Side-chain edits in a helical minibinder designed against YwnH

The target, phosphinothricin acetyltransferase YwnH from Eubacteriaceae, is modelled with this sequence: MTRTLETAGKRIAVRLAKEKDYQRILDILNAAILERRVTALLTPVTMESRRGWFKEHSDGVHPIYVAEKDGIVAGWMAVTAYRCGREGFKHACEISYYIAPEFRGSGIGSSLMEHVIRESRKRGLKNLMAVIFADNLGSQRLAYKYGFKIWGTFPEIVEIDGRTTDCYQMGLKL

The starting design is an 80-residue minibinder with this sequence: SETEEEQNERLRRKLYKQLDKAADKLLRLFVKLHRLEKAKRKSGGGEAARLQRQIEKVRAQIERLEAYMKKIREKLDALD

The two are predicted to dock like this:
């Protein structure tokens, strides 16, 4: 479960999220929401508003992983059912990931991505999907690094503060 | 002298560095591609045709870089 990777981040450990991590996960997500350029969520979330989401990721099949650097949760990645309820998509999952601002550039994203790809292959998943804004250069860079390709572009579908951006449907065949 | 595991770790670090540099280049190419595609959507006639040729050139560069990066990832997989 826990793995220490030898990336630029040194001593990065990736593990399953626990309830003790939930507030930190939300703090990282809320920092991203407040950036106004990386997620279509526009209002900070609370533990109450995300309780159902955490339950959805506690089924043993759609985990949330956290990455720790020096004992601090520095980022997380969630594996979510792709279009839940449609059996034909059972071998595809969506990933979403967020790195705390103070830990960006420290190998956290790479450590999470490597772990999730490896575990997804072990599970027999065939595709990972990510929805990434055209303006979100950091998330795109990570996806390109690990072989994701743009499978679709949804023009101007996202509007934040009166500005629009294109949304990429990025995919990785496992 | 250096063990096989130490040699593999040094090679792994070198391959990751190459992959990081390639990811930076790939990001710049996709930024350029996106700009060209948006400009083409707002253009017509000869300008649109000119932009399309630039788009095709950038896409060819992207494909070559992706193929290079795929080889790096295959080498990394072989070390694991």
């Amino acid at each position: 479960m826990t793995r220490t990777l030898e990336t630029a981040g040194k001593r990065i450990a990736v593990r399953l999220a626990k309830e003790k991590d939930y507030q930190r996960i939300l703090d990282i997500l809320n920092a991203a929401i407040l950036e106004r350029r990386v997620t279509a969520l526009l209002t900070p979330v609370t533990m109450e508003s995300r309780r159902g989401w955490f339950k959805e990721h506690s089924d043993g099949v759609h985990p949330i992983y956290v990455a720790e650097k020096d004992g601090i949760v520095a980022g997380w990645m969630a594996v979510t059912a792709y279009r839940c309820g449609r059996e034909g998509f059972k071998h595809a999952c969506e990933i979403s990931y967020y790195i705390a601002p103070e830990f960006r550039g420290s190998g956290i994203g790479s450590s999470l991505m490597e772990h999730v790809i490896r575990e997804s292959r072990k599970r027999g998943l065939k595709n990972l999907m990510a929805v990434i804004f055209a303006d979100n250069l950091g998330s795109q860079r990570l996806a390109y690094k690990y072989g994701f390709k743009i499978w679709g572009t949804f023009p101007e579908i996202v509007e934040i503060d009166g500005r629009t951006t294109d949304c990429y449907q990025m995919g990785l065949k496992l | 002298s250096e063990t096989e595991e130490e040699q593999n770790e040094r090679l792994r670090r070198k391959l990751y560095k190459q992959l990081d540099k390639a990811a930076d280049k790939l990001l710049r190419l996709f930024v350029k591609l996106h700009r060209l595609e948006k400009a083409k959507r707002k253009s017509g006639g000869g300008e649109a045709a000119r932009l399309q040729r630039q788009i095709e050139k950038v896409r060819a560069q992207i494909e070559r870089l992706e193929a290079y990066m795929k080889k790096i990832r295959e080498k990394l997989d072989a070390l694991d």

The site centres on a target helix bearing Leu137, Gln140, Arg141, Tyr144, Lys145 and Tyr146, which offers both positive charge and nonpolar surface. Around it lie the target's acidic Glu114 and Asp166, the loop residue Ala134, and the strand residues Lys149, Ile150 and Tyr168. The binder's first helix supplies most of the starting contacts, while its second helix reaches target Lys145 and Tyr146. All structures and effects on binding described here are computed rather than measured. Each candidate is built on, and compared with, the best design so far, called the baseline.

The first candidate carries p.Gln18Lys, at a position in the binder's first helix that has no lasting contact with the target. In this variant, the binder's predicted hold on the target is essentially unchanged. Lys18 finds no partner either, which probably explains why the added charge matters so little. The starting design remains the baseline.

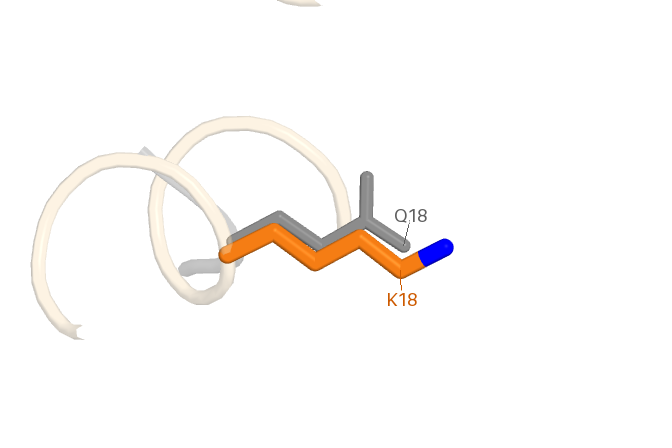
Close-up of p.Gln18Lys, with the old side chain in gray and the new in orange; target residues, blue in other close-ups, are too distant to be drawn. Only one of the repeated predictions is pictured each time, with dashes for its possible hydrogen bonds; some don't hold up in repeat predictions, and the text doesn't count them.

The next candidate combines p.Tyr16Trp and p.Leu19Phe in the first helix with p.Arg73Asn in the second. Binder Tyr16 rests against target Glu114 and hydrogen bonds to it, Leu19 lies against target Lys145, and Arg73 hydrogen bonds to the Lys145 backbone while leaning on target Tyr146. Placed in the baseline, these edits shift predicted binding very unfavorably. The binder can no longer be positioned reliably. Larger rings may crowd the interface, and asparagine may be too short to reach the target backbone, but the effects cannot be separated. None is kept.

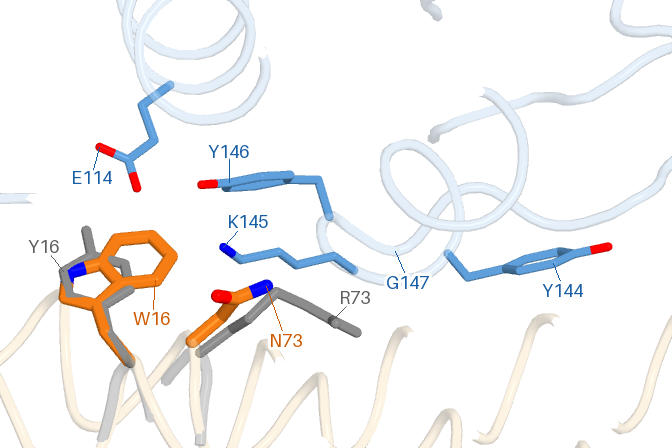
The edits p.Tyr16Trp and p.Arg73Asn, overlaid on the baseline pose, with target Glu114, Lys145 and Tyr146.

Another candidate joins p.Leu11Arg in the first helix to p.Glu66Gln and p.Asp77Ala in the second. Binder Glu66 grazes target Lys149, while Leu11 and Asp77 have no persistent partner on the target. Together, the edits are expected to strengthen the complex. Gln66 still only grazes Lys149, and Arg11 and Ala77 engage nothing on the target, so the contacts do not explain the gain. Each edit makes the binder's net charge more positive, although none can be credited individually. All three enter the baseline.

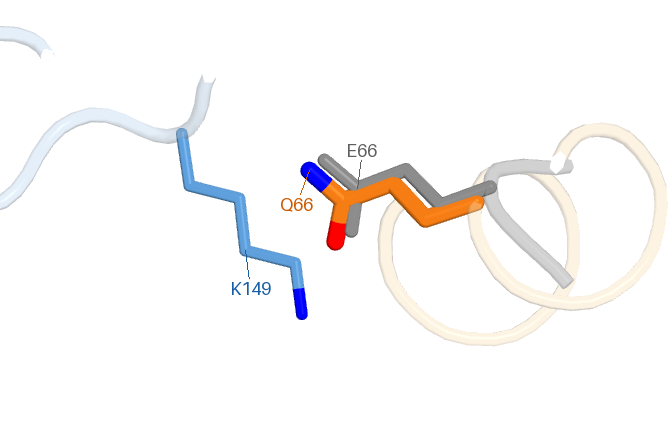
The edit p.Glu66Gln beside target Lys149.

The edits p.Tyr16Trp, p.Ala23Tyr and p.Asp24Asn all fall in the first helix. In the baseline, Tyr16 hydrogen bonds to target Glu114, Ala23 nestles against target Arg141 and Lys145, and Asp24 forms a salt bridge with Arg141. This variant is predicted to be a far weaker binder. No dependable arrangement of the complex emerges. Plausibly, tyrosine is too large for the space alanine occupies, and neutral asparagine gives up a useful charge pair, though tryptophan may also contribute. The baseline stands.

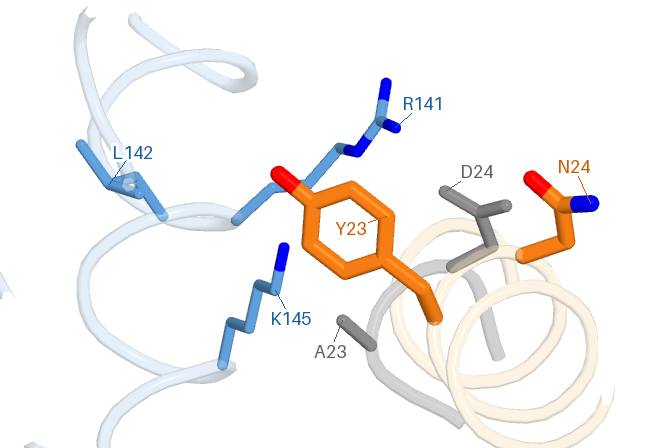
The edits p.Ala23Tyr and p.Asp24Asn with target Arg141, Leu142 and Lys145.

The edit p.Glu56Asp shortens an acidic side chain in the second helix that makes no sustained contact with the target. Its computed effect on binding is negligible. Asp56 keeps the charge and likewise stays out of the interface, so the target presumably meets much the same surface. Glutamate is retained.

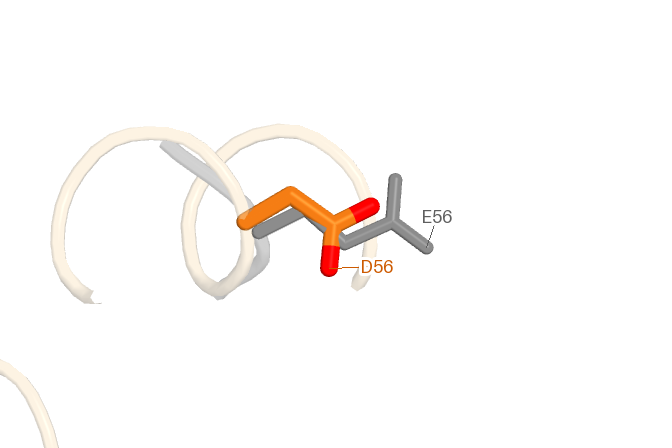
The edit p.Glu56Asp, with no target residue near enough to draw.

The edit p.Arg73Ser replaces the binder arginine that hydrogen bonds to the backbone of target Lys145 and rests on Tyr146. The modelled result is a much poorer binder than the baseline. Ser73 maintains neither contact. Arginine carries hydrogen bond donors at the end of a long chain that can also lie against an aromatic ring, and serine probably lacks the reach for either role. The edit is dropped.

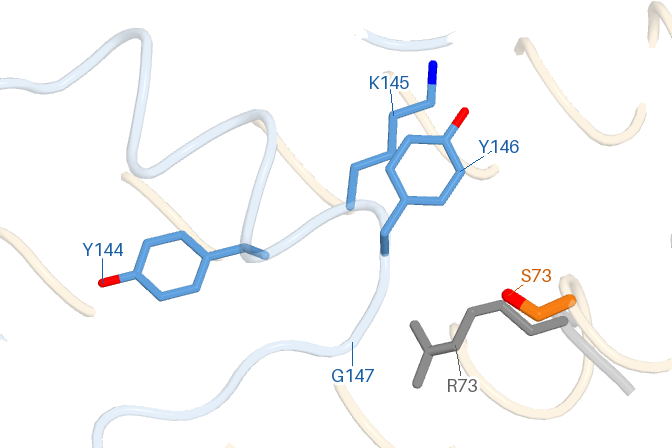
The edit p.Arg73Ser with target Tyr144, Lys145, Tyr146 and Gly147.

At the same position, p.Arg73His substitutes an imidazole ring for the arginine that meets target Lys145 and Tyr146. In this variant, the binder's predicted hold is weaker, though the loss is smaller than with serine. His73 preserves both the backbone hydrogen bond and the contact with Tyr146, which may account for the milder penalty. The contacts alone do not explain the remaining deficit, but arginine's length or more dependable positive charge may matter. Arg73 stays.

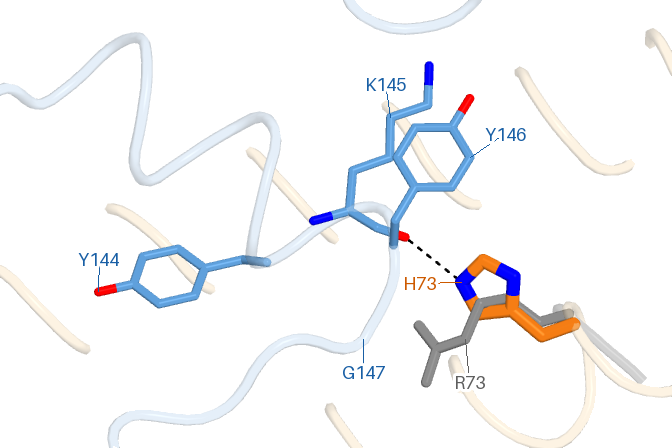
The edit p.Arg73His with target Tyr144, Lys145, Tyr146 and Gly147.

The edit p.Ala60Val enlarges a second-helix residue that has no regular contact with the target. Placed in the baseline, it leaves predicted binding about where it was. Val60 gains no partner, and although valine generally suits helices less well than alanine, that cost is not apparent here. The edit is not carried forward.

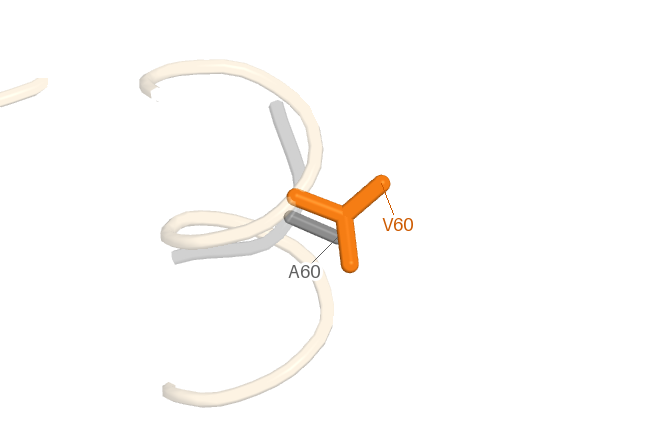
The edit p.Ala60Val, with no target residue within drawing distance.

The edit p.Leu26Ala trims a first-helix leucine that lies against target Tyr144. It is expected to strengthen the complex. Ala26 only brushes the tyrosine, so the gain comes with less direct contact at this position. One possible reading is that leucine is bulkier than the site comfortably allows, and that a methyl group lets the neighbouring residues settle better. Ala26 joins the baseline.

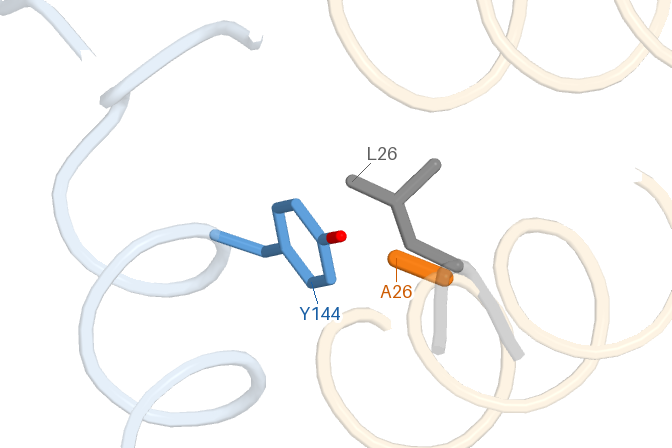
The edit p.Leu26Ala beside target Tyr144.

About a helical turn away, p.Ala23Gln lengthens the binder side chain that sits against target Arg141 and Lys145. This variant is predicted to bind far more weakly than the baseline. Its placement on the target becomes uncertain, so no contacts can be assigned to Gln23. Because the edit stands alone, it shows that position 23 is sensitive, most likely because there is little room beside the two long basic side chains. The earlier candidate containing Tyr23 fits that interpretation. Alanine is kept.

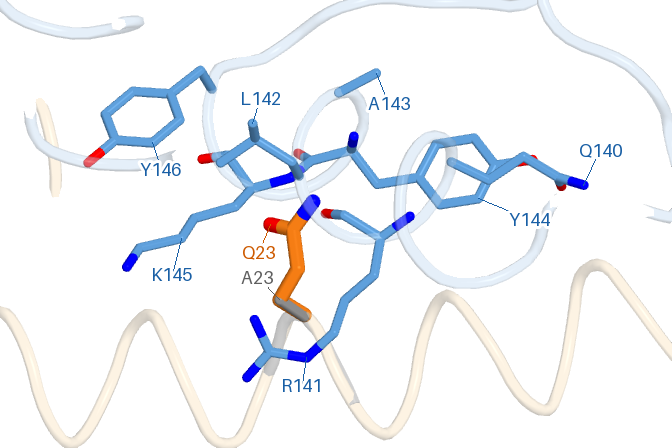
The edit p.Ala23Gln, overlaid on the baseline pose, with target residues Gln140 through Tyr146.

The next candidate combines p.Tyr16Met, p.Ala26Met and p.Arg73Leu. Binder Tyr16 touches and hydrogen bonds to target Glu114, Ala26 brushes target Tyr144, and Arg73 engages target Tyr146 and the Lys145 backbone. The prediction is for a much poorer binder than the baseline. No trustworthy binding geometry is obtained. Met16 and Leu73 cannot donate the side-chain hydrogen bonds of their predecessors, and Met26 restores bulk where trimming helps, so any of the three could contribute. All are discarded.

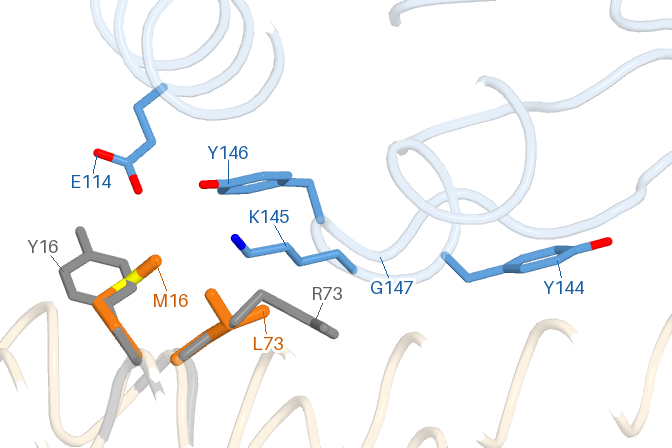
The edits p.Arg73Leu and p.Tyr16Met, overlaid on the baseline pose, with target Glu114, Lys145 and Tyr146.

The edit p.Phe30His exchanges a first-helix phenyl ring, which touches target Tyr144 and Ile150, for a smaller and more polar ring. The computed effect on binding is favorable. His30 stays against Tyr144 but gives up Ile150. Elsewhere, binder Ala26 now rests properly on Tyr144, and binder Gln66 on target Lys149. The smaller ring may allow both helices to seat more closely, which would make the benefit largely indirect. His30 is adopted into the baseline.

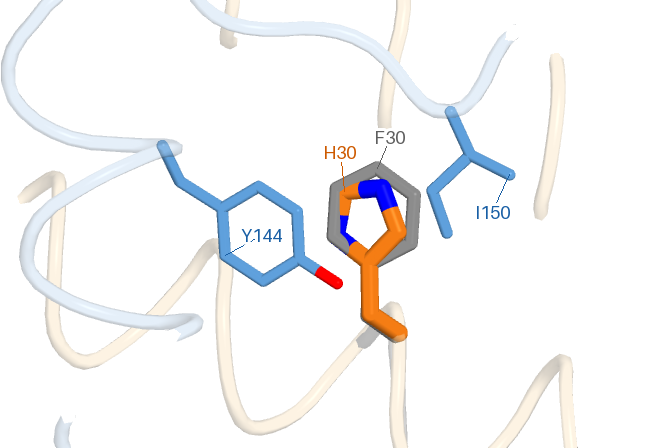
The edit p.Phe30His with target Tyr144 and Ile150.

A further candidate carries p.Arg13Leu, p.Leu27Phe and p.Arg73Gln. In the first helix, Arg13 lies near the similarly charged target Arg3, and Leu27 fits against target Leu137 and Arg141, while Arg73 holds its usual place at target Lys145 and Tyr146. In this variant, the binder's predicted hold is far weaker. The complex is too uncertain for new contacts to be read. Any relief of charge repulsion at position 13 is apparently outweighed, perhaps by crowding from Phe27 or by the loss of Arg73, whose replacement is costly even alone. The baseline is unchanged.

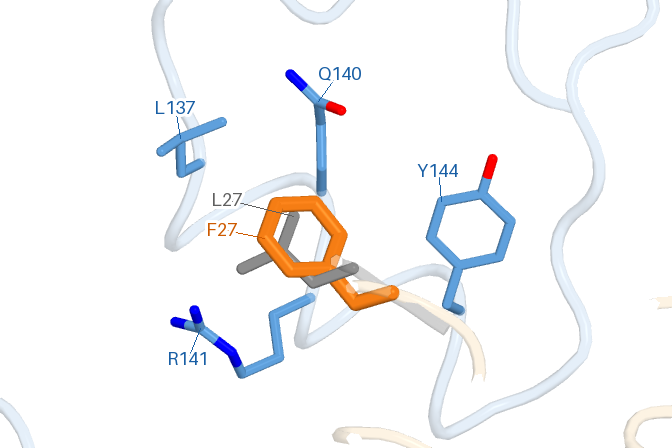
The edit p.Leu27Phe with target Leu137, Gln140, Arg141 and Tyr144.

The edits p.Asp20Trp, p.Asp24Asn and p.Leu27Ile alter successive turns of the first helix. Binder Asp20 forms salt bridges with target Arg141 and Lys145, plus a backbone hydrogen bond with Arg141. Binder Asp24 also pairs with Arg141, and Leu27 lies against that arginine and target Leu137. Placed in the baseline, the edits shift predicted binding sharply for the worse. The binder has no well-defined position on the target. Removing both carboxylates from a basic patch is a likely cause, although the bulk of tryptophan and the branching of isoleucine cannot be excluded. None is retained.

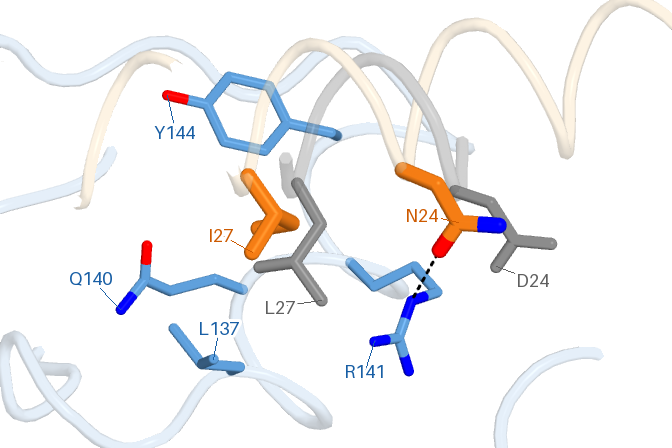
The edits p.Leu27Ile and p.Asp24Asn with target Leu137, Gln140, Arg141 and Tyr144.

Also in the first helix, p.Asp20Glu is combined with p.His30Ile and p.Arg41Lys. Binder Asp20 pairs with target Arg141 and Lys145, His30 rests on target Tyr144, and Arg41 forms a salt bridge with target Asp166. These edits are expected to weaken the complex greatly. Glu20 and Ile30 keep their predecessors' contacts, but Lys41 loses Asp166 and merely skims target Glu156, and the binder shifts. Its Ile62 and Gln66 now meet Tyr144, with Gln66 hydrogen bonding to that residue's backbone, while its Ala26 leaves Tyr144 and its His34 loses a hydrogen bond to Asp166. The lost bonds to Asp166 may underlie the decline, but no single edit can be blamed. The candidate is set aside.

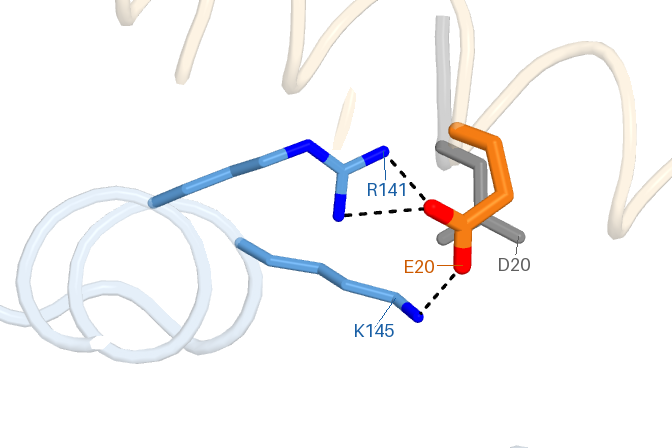
The edit p.Asp20Glu with target Arg141 and Lys145.

The best design overall carries p.Leu11Arg, p.Leu26Ala, p.Phe30His, p.Glu66Gln and p.Asp77Ala. It is predicted to bind far better than the starting design, and its interface is modelled with confidence.

Its sequence is: SETEEEQNERRRRKLYKQLDKAADKALRLHVKLHRLEKAKRKSGGGEAARLQRQIEKVRAQIERLQAYMKKIREKLAALD

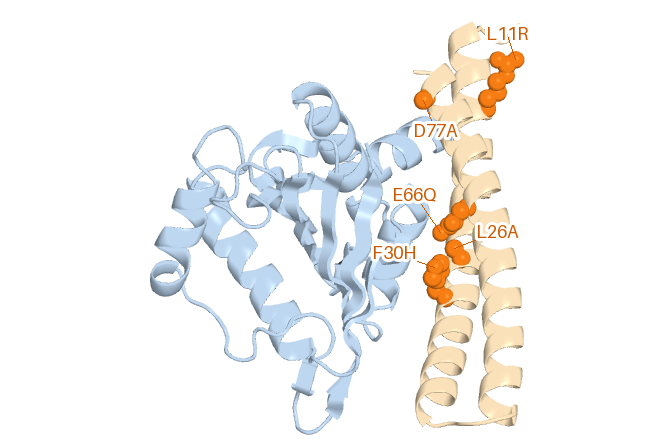
The whole final complex, with the target in pale blue, the binder in pale orange, and side chains that differ from the start as orange spheres.

The predictions favor a binder that meets target Arg141 and Lys145 with aspartates at positions 20 and 24, supported by nonpolar contacts from Leu19, Ala23, Leu27 and Met69. Around this centre, binder Tyr16 hydrogen bonds to target Glu114, and binder His34 and Arg41 hold target Asp166. Apart from Ala23, the case for these residues rests on modelled contacts or combined edits. Single edits give firmer guidance, favoring arginine at 73 to reach target Tyr146 and the Lys145 backbone, alanine at 23, and the smaller Ala26 and His30 opposite target Tyr144. The predictions argue against adding bulk at 23 or 26 and against shortening residue 73, and, less directly, against removing the acidic pair or disturbing the bonds to Asp166. The single edits away from the interface, at 18, 56 and 60, offer no predicted advantage.